Scientist: The site on this Eubacteriales carbohydrate binding domain protein mixes greasy helical surface with charged side chains and exposed backbone. How can a minibinder cover the nonpolar parts without leaving polar groups short of partners?

The target is MKLIFNDATDMPIQSYEKIGGAVRFLTIGIAPEKLKEIFEDATKTKVMNVTERGQIIDTLENYTGYDYTEIYPGGIYGVVNNKAGLSTEERLDDMGIKLETAKQDIEALKENGGNGGAPGTYASVFAMAKISAEKITDDEQALKVADLYDLWSGDGVAYKTGKYITYQDALYKVLQNHTSQADWAPDTASSLYAKVLTDPTGKVLPWEQPNSTNPYKKGDRVTHKGKTWESLVDSNVWEPGAVGSESLWKEVA

The starting binder is MDKNIIPLFDDENASEDLKKRAEKAAEELKKDYPDAIILLFNDDPSIFFLLRIEKDGSKRLRMYN

A model of the two together, with the target as the first chain:
Amino acid sequence: MKLIFNDATDMPIQSYEKIGGAVRFLTIGIAPEKLKEIFEDATKTKVMNVTERGQIIDTLENYTGYDYTEIYPGGIYGVVNNKAGLSTEERLDDMGIKLETAKQDIEALKENGGNGGAPGTYASVFAMAKISAEKITDDEQALKVADLYDLWSGDGVAYKTGKYITYQDALYKVLQNHTSQADWAPDTASSLYAKVLTDPTGKVLPWEQPNSTNPYKKGDRVTHKGKTWESLVDSNVWEPGAVGSESLWKEVA
Amino acid sequence: MDKNIIPLFDDENASEDLKKRAEKAAEELKKDYPDAIILLFNDDPSIFFLLRIEKDGSKRLRMYN
Repeated sequence: MKLIFNDATDMPIQSYEKIGGAVRFLTIGIAPEKLKEIFEDATKTKVMNVTERGQIIDTLENYTGYDYTEIYPGGIYGVVNNKAGLSTEERLDDMGIKLETAKQDIEALKENGGNGGAPGTYASVFAMAKISAEKITDDEQALKVADLYDLWSGDGVAYKTGKYITYQDALYKVLQNHTSQADWAPDTASSLYAKVLTDPTGKVLPWEQPNSTNPYKKGDRVTHKGKTWESLVDSNVWEPGAVGSESLWKEVA
Repeated sequence: MDKNIIPLFDDENASEDLKKRAEKAAEELKKDYPDAIILLFNDDPSIFFLLRIEKDGSKRLRMYN
């Protein structure tokens, strides 16, 4: 069984299963980092043809929302992608299936003394962690768990103000309610998305020119012109070390 | 509390006792995993979950009651 992507590249799969508003692929011998790279690329996943002996047996459209990779013994992985553009009824059905799966996983955890191990064993309870991360409103906290947020999709997703998403290895915050479009990517649509400019590992990042939506906050640190600077004010959009910026940034050791 | 411990309780279902037990469990676990991010969450008044996220991105889930 082969999966043929929208760009005509392919990979072997062992099986696939449609689960509510998601699809799950079982794979063998492909590294999880590679699987994430492949399945988070919406240009590949926009249309996926499942083939058996050279014949298309199913066409999977708009499963562009990479969710997670399940890790099983023996180099077996389960990749889960969510379908974009679901109707309200389809979203309710998907939620019902995910809730029932979560109940089954909780009962299995109780039987195993509460030991969940790696995410692949109790994937639906792990998915609850991703849902809980949607409660985060603090950019610094969101950066610490950035890989729990979904990759941005331009395929008609209803985004709400304050939602965190990932795009091209960066974290963005949605600025206003809208339906996504491929032409409104986070790195170009600055009225819709603000790049989060702090590093989740606590590493001091190079200064980047902010706009009105992502200014530095008091206490934020950056590198610039070979020095480390700390913001003295909230709403700081000024370049560190520029003439007249001495009240806005202080040099730190 | 450690800034790498992130409590995300459902306030309708999480008593102060549940929150204290969860935070204590997270602090004890941080002794063995000082660089980890620990996410605390619940769905039910009687149980909580702990997700430990390592520096390399690997994750471990535990349920407590």

Colleague: It starts with a sheet lying across target residues such as V125, M128 and A129, and an edge strand hydrogen-bonded to the target's glycine-rich loop. The structures and outcomes here are all computed, by predicting each complex and assessing its interface, and none is measured.

Scientist: What does I37V, in the binder's second strand, do?

Colleague: It comes out ahead in the prediction and becomes the baseline. Valine rests against target K144 as isoleucine does, and binder I53 now reaches target V145. Losing a methyl group may let the sheet settle closer.

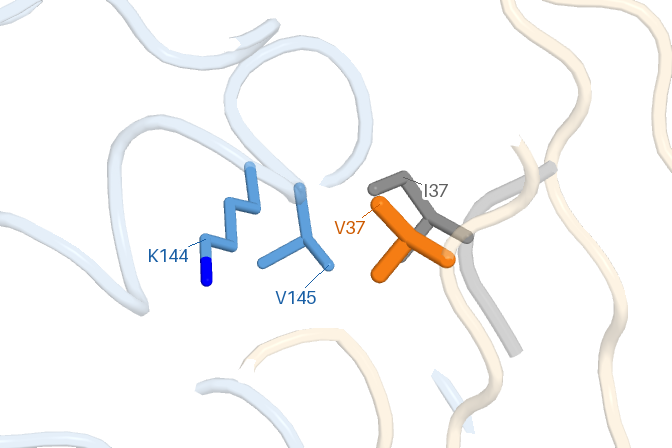
I37V near target K144 and V145, with the old side chain gray, the new one orange and target residues blue. Throughout, dashed lines are the polar contacts of just the one model drawn; some don't hold up in repeat predictions, and the text doesn't count them.

Scientist: And D43P, further along that strand?

Colleague: Predicted affinity is lower, so the baseline stays. Aspartate lies against target M128, whereas proline meets target I106. Binder D44 gains a salt bridge to target K110 but nears the like-charged E107, and binder L61 loses its backbone hydrogen bonds to the glycine loop. Proline's rigid backbone may disturb the sheet.

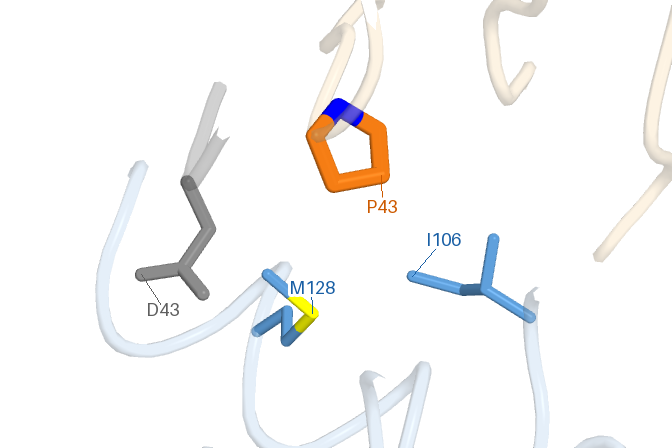
D43P with target I106 and M128.

Scientist: What about L61N, on the edge strand?

Colleague: That variant is predicted to bind much more weakly. Leucine touches target V125 while its backbone pairs with target G116 and G117. With asparagine the binder cannot be placed reliably, plausibly because a polar amide suits that greasy spot poorly.

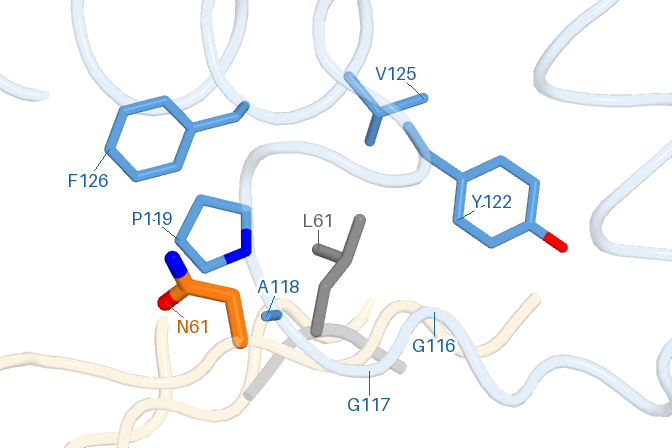
L61N laid onto the baseline pose, near target G116, G117, Y122 and V125.

Scientist: How does L51H fare, in the third strand?

Colleague: It falls far behind in the prediction. Leucine sits against the ring of target F126, and histidine leaves no dependable binding arrangement. Burying its polar nitrogens without partners is probably costly.

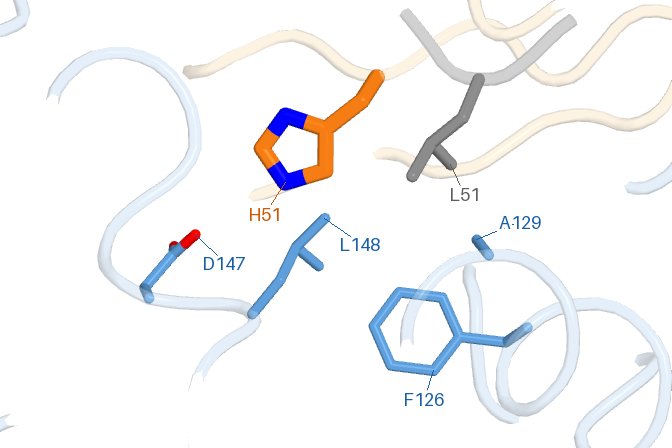
L51H laid onto the baseline pose, beside target F126, A129 and L148.

Scientist: Back on the edge strand, what happens with R62H?

Colleague: Predicted affinity is much lower. Arginine only grazes target G114 and G116, and histidine makes no consistent contact. The binder moves, losing hydrogen bonds from its F9 to target K135 and its L61 to target G116, though its D44 pairs with target K110. Arginine's sparse contacts don't explain so large an effect.

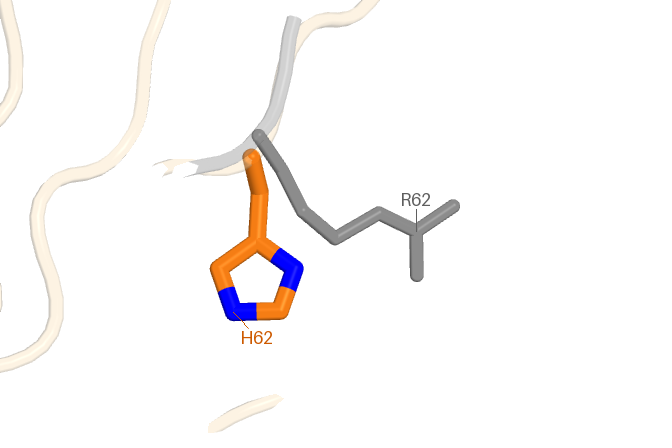
R62H with the old binder laid onto the new pose and no target residue close enough to draw.

Scientist: And L8M, in the binder's early loop?

Colleague: The prediction puts it far behind. Leucine nestles against target S132 and I136, and methionine keeps both while adding target A133. The contacts don't account for the loss, though a longer, more flexible chain may fit less snugly.

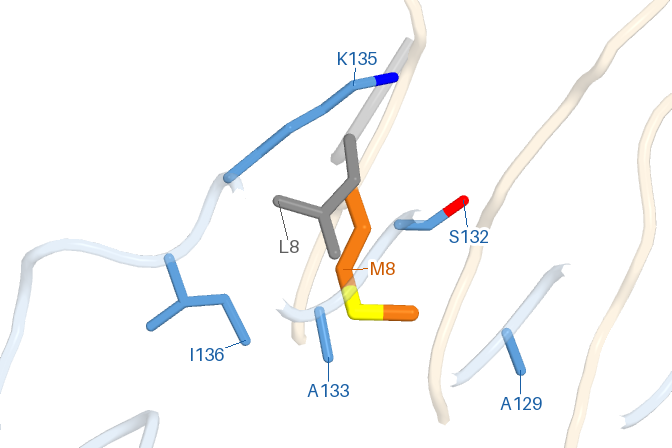
L8M beside target S132, A133 and I136.

Scientist: What does M63N do, near the end of the edge strand?

Colleague: It is predicted to bind more weakly. Methionine lies along target L109 and K110, and its backbone pairs with target G114. Asparagine still hydrogen-bonds to G114 but gives up that packing. The binder repositions, and its L61 meets target Y122 but lets go of the glycine loop. These losses seem to go uncompensated.

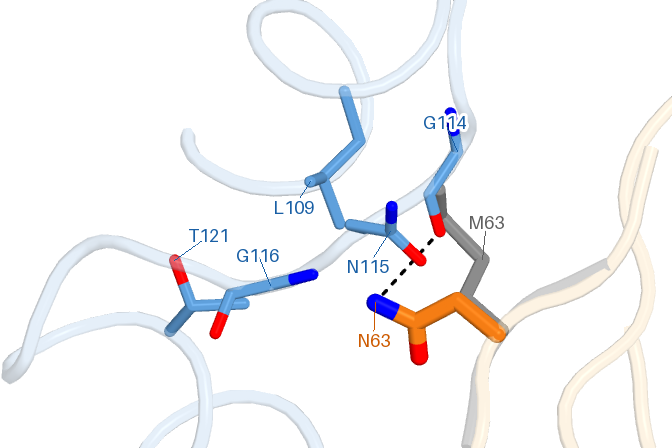
M63N with the old binder laid onto the new pose, near target L109, G114 and G116.

Scientist: Suppose we combine K59L/L61V/M63V along that strand.

Colleague: Together they come out far behind in the prediction. Leucine at 59 keeps target F126 but loses lysine's salt bridge to target D147 and its contacts with P119 and L148. The valines leave the glycine loop and pair with the target's strand at I71 and T69. The lost charge pair could matter, but no single substitution can be blamed.

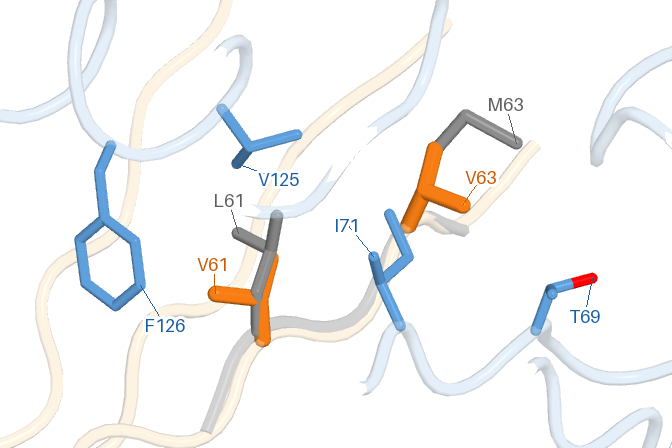
L61V/M63V with the old binder laid onto the new pose, near target T69, I71, V125 and F126.

Scientist: What about M63K alone?

Colleague: Predicted affinity drops sharply. Lysine holds none of methionine's contacts, and as the binder moves, its F49 leaves target I106 and its L61 loses the bond to target G116. A positive charge may be unwelcome near target K110.

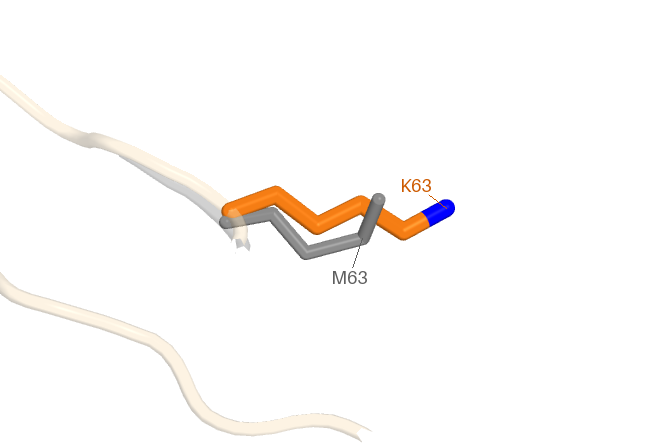
M63K with the old binder laid onto the new pose and no target residue within drawing range.

Scientist: How does F49L/K59H/R62K compare?

Colleague: It is predicted to bind far more weakly. Binder F49 spans target I106, V125 and M128, while leucine reaches only M128. Histidine at 59 keeps target F126 without the D147 salt bridge, and lysine at 62 finds no lasting partner. The binder also slides off the glycine loop, so several losses may add up.

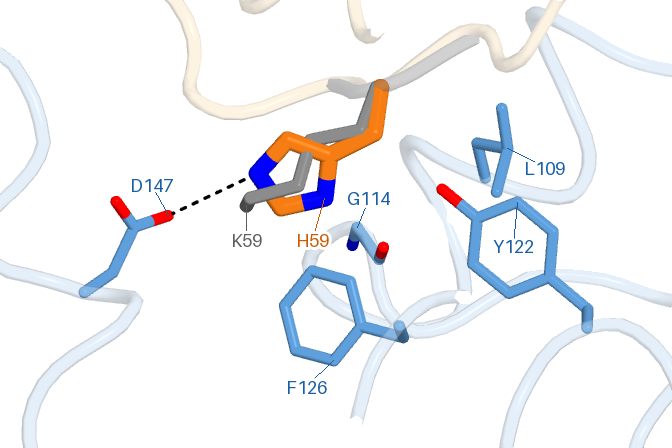
K59H with the old binder laid onto the new pose, near target Y122, F126 and D147.

Scientist: And L8V/F9L/L51N?

Colleague: That set lands far behind in the prediction, with no trustworthy placement. In the baseline, binder L8 covers target S132 and I136, the backbone of binder F9 bonds to target K135, and binder L51 meets target F126. Shrinking the loop's side chains or putting an amide against F126 could each hurt.

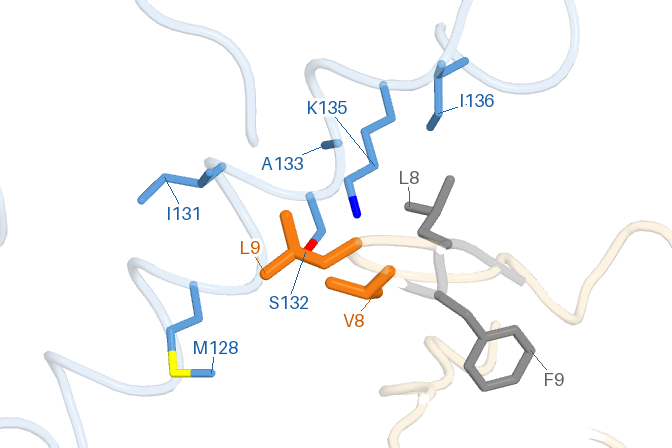
L8V/F9L laid onto the baseline pose, near target S132, K135 and I136.

Scientist: What comes of K3L/F49P/K59E?

Colleague: Much lower predicted affinity, and the docking is uncertain. Binder K3 bonds to target K144 through its backbone, which leucine could in principle do too. Proline at 49 removes the ring and a backbone NH from a strand, while glutamate at 59 would face target D147 with like charge. Either is a plausible cause.

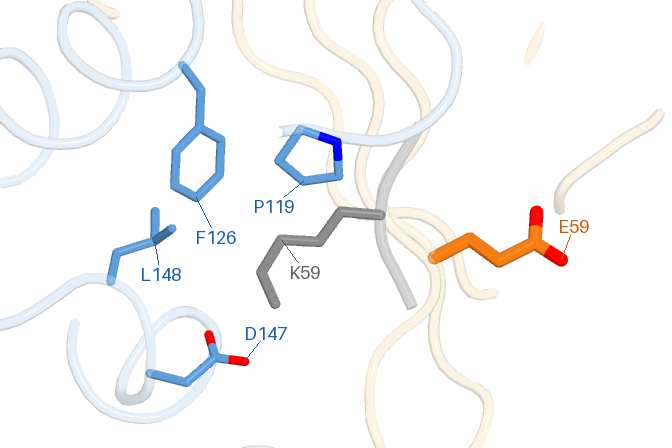
K59E laid onto the baseline pose, near target P119, F126, D147 and L148.

Scientist: What does F49L do by itself?

Colleague: It is predicted to bind much more weakly, and no convincing complex emerges. This isolates position 49, suggesting that hydrophobicity alone is insufficient and that the broad ring is needed to cover target I106, V125 and M128.

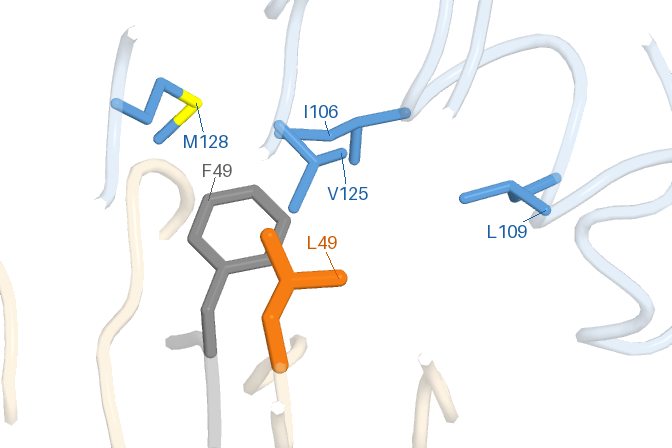
F49L among target I106, L109, V125 and M128.

Scientist: And L51P?

Colleague: The prediction leaves it far behind, without a reliable binding position. Proline probably distorts the strand and cannot reach target F126 as leucine does. Like histidine, it fails to supply an extended nonpolar side chain.

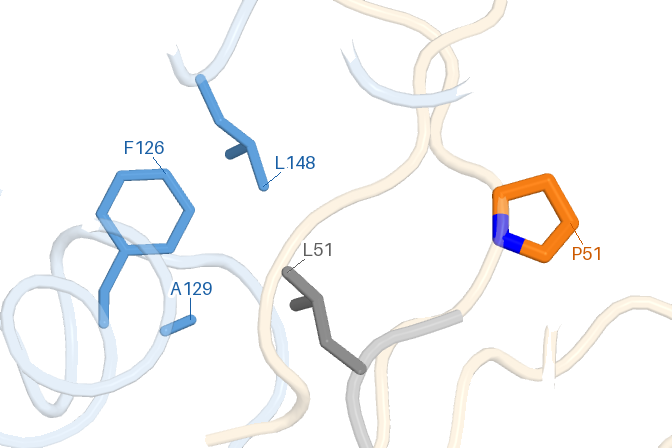
L51P laid onto the baseline pose, near target F126, A129 and L148.

Scientist: How about G57F/R60K/L61Y?

Colleague: Predicted affinity is far lower, and the binder's placement is unresolved. In the baseline, binder G57 just brushes target D147, R60 lies against target G117, and L61 meets target V125. The added rings might crowd the interface or strain the strand, but the effects can't be separated.

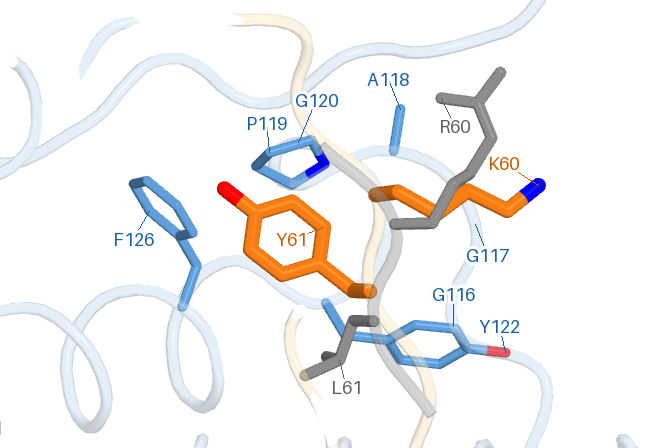
L61Y/R60K laid onto the baseline pose, near target G116, G117, Y122 and F126.

Scientist: What happens with M63Q?

Colleague: It is predicted to bind more tightly and becomes the baseline, with I37V retained. The binder resettles: position 63 leaves target L109, K110 and G114, and its backbone pairs with target T69. Binder L61 bonds to the backbone of target I71 and touches Y122, while binder F49 trades target I106 for I71.

Pairing with a strand may be firmer than pairing with a flexible loop. Yet K59L/L61V/M63V makes the same pairing and falls behind, and the contacts don't reveal why glutamine favors it when asparagine and lysine do not.

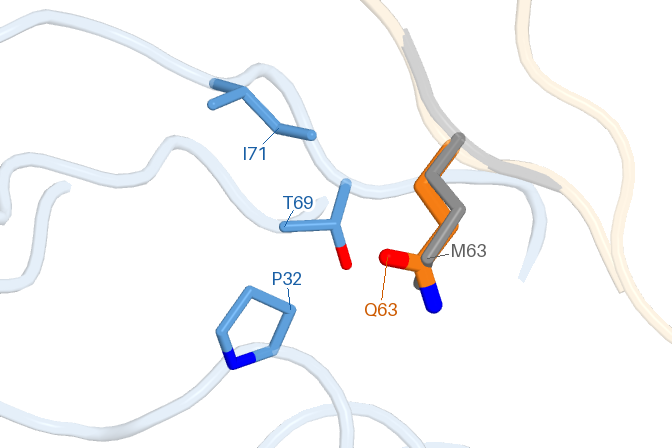
M63Q with the old binder laid onto the new pose, near target P32, T69 and I71.

Scientist: And K30A/D44S/L61I on top of that?

Colleague: It comes out ahead in the prediction, and all three are kept. Binder positions 30, in the helix, and 44 have no persistent target contact before or after. Isoleucine at 61 keeps the backbone bond to target I71 and the contacts with Y122 and V125, exchanging F126 for packing against I71. Its branched shape suits a strand, but the other substitutions may contribute too.

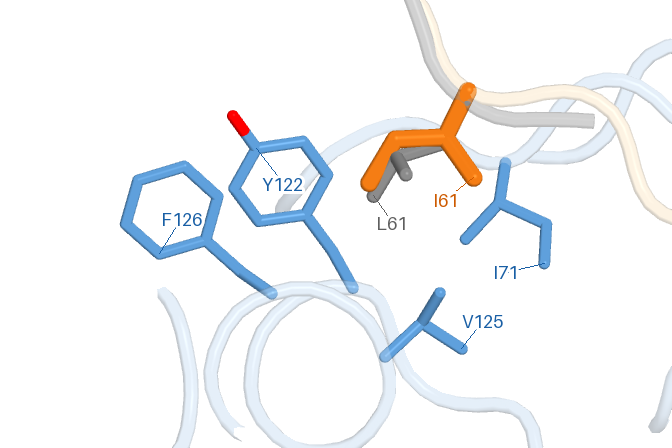
L61I among target I71, Y122, V125 and F126.

Scientist: Which design is best overall?

Colleague: That one, carrying K30A/I37V/D44S/L61I/M63Q. It is far ahead of the start in the prediction, with a confidently modelled interface.

Its sequence is MDKNIIPLFDDENASEDLKKRAEKAAEELAKDYPDAVILLFNDSPSIFFLLRIEKDGSKRIRQYN

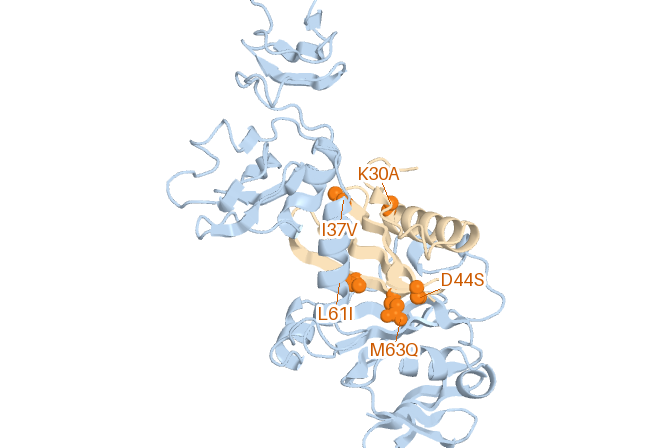
The final complex, with the target pale blue, the binder pale orange and side chains that differ from the start as orange spheres.

Scientist: So what does this target want from a binder?

Colleague: The predictions favor a nonpolar sheet face over its helices. That means phenylalanine at binder position 49 against target I71, V125 and M128, leucine at 51 near target L148, leucine at 8 against target S132 and I136, and a compact valine at 37 by target K144. Binder F41 and I53 extend that face, though neither is varied here.

They also favor an edge strand paired with target T69 and I71, with an aliphatic side chain such as isoleucine at 61 and glutamine at 63. At the rim, the best model keeps arginine at 62, now against target Y68, and lysine at 59 paired with target D147, although that lysine is only replaced in combinations.

What they disfavor is proline in the strands, polar side chains at 51 or 61, leucine at 49, methionine at 8, histidine at 62, and asparagine or lysine at 63.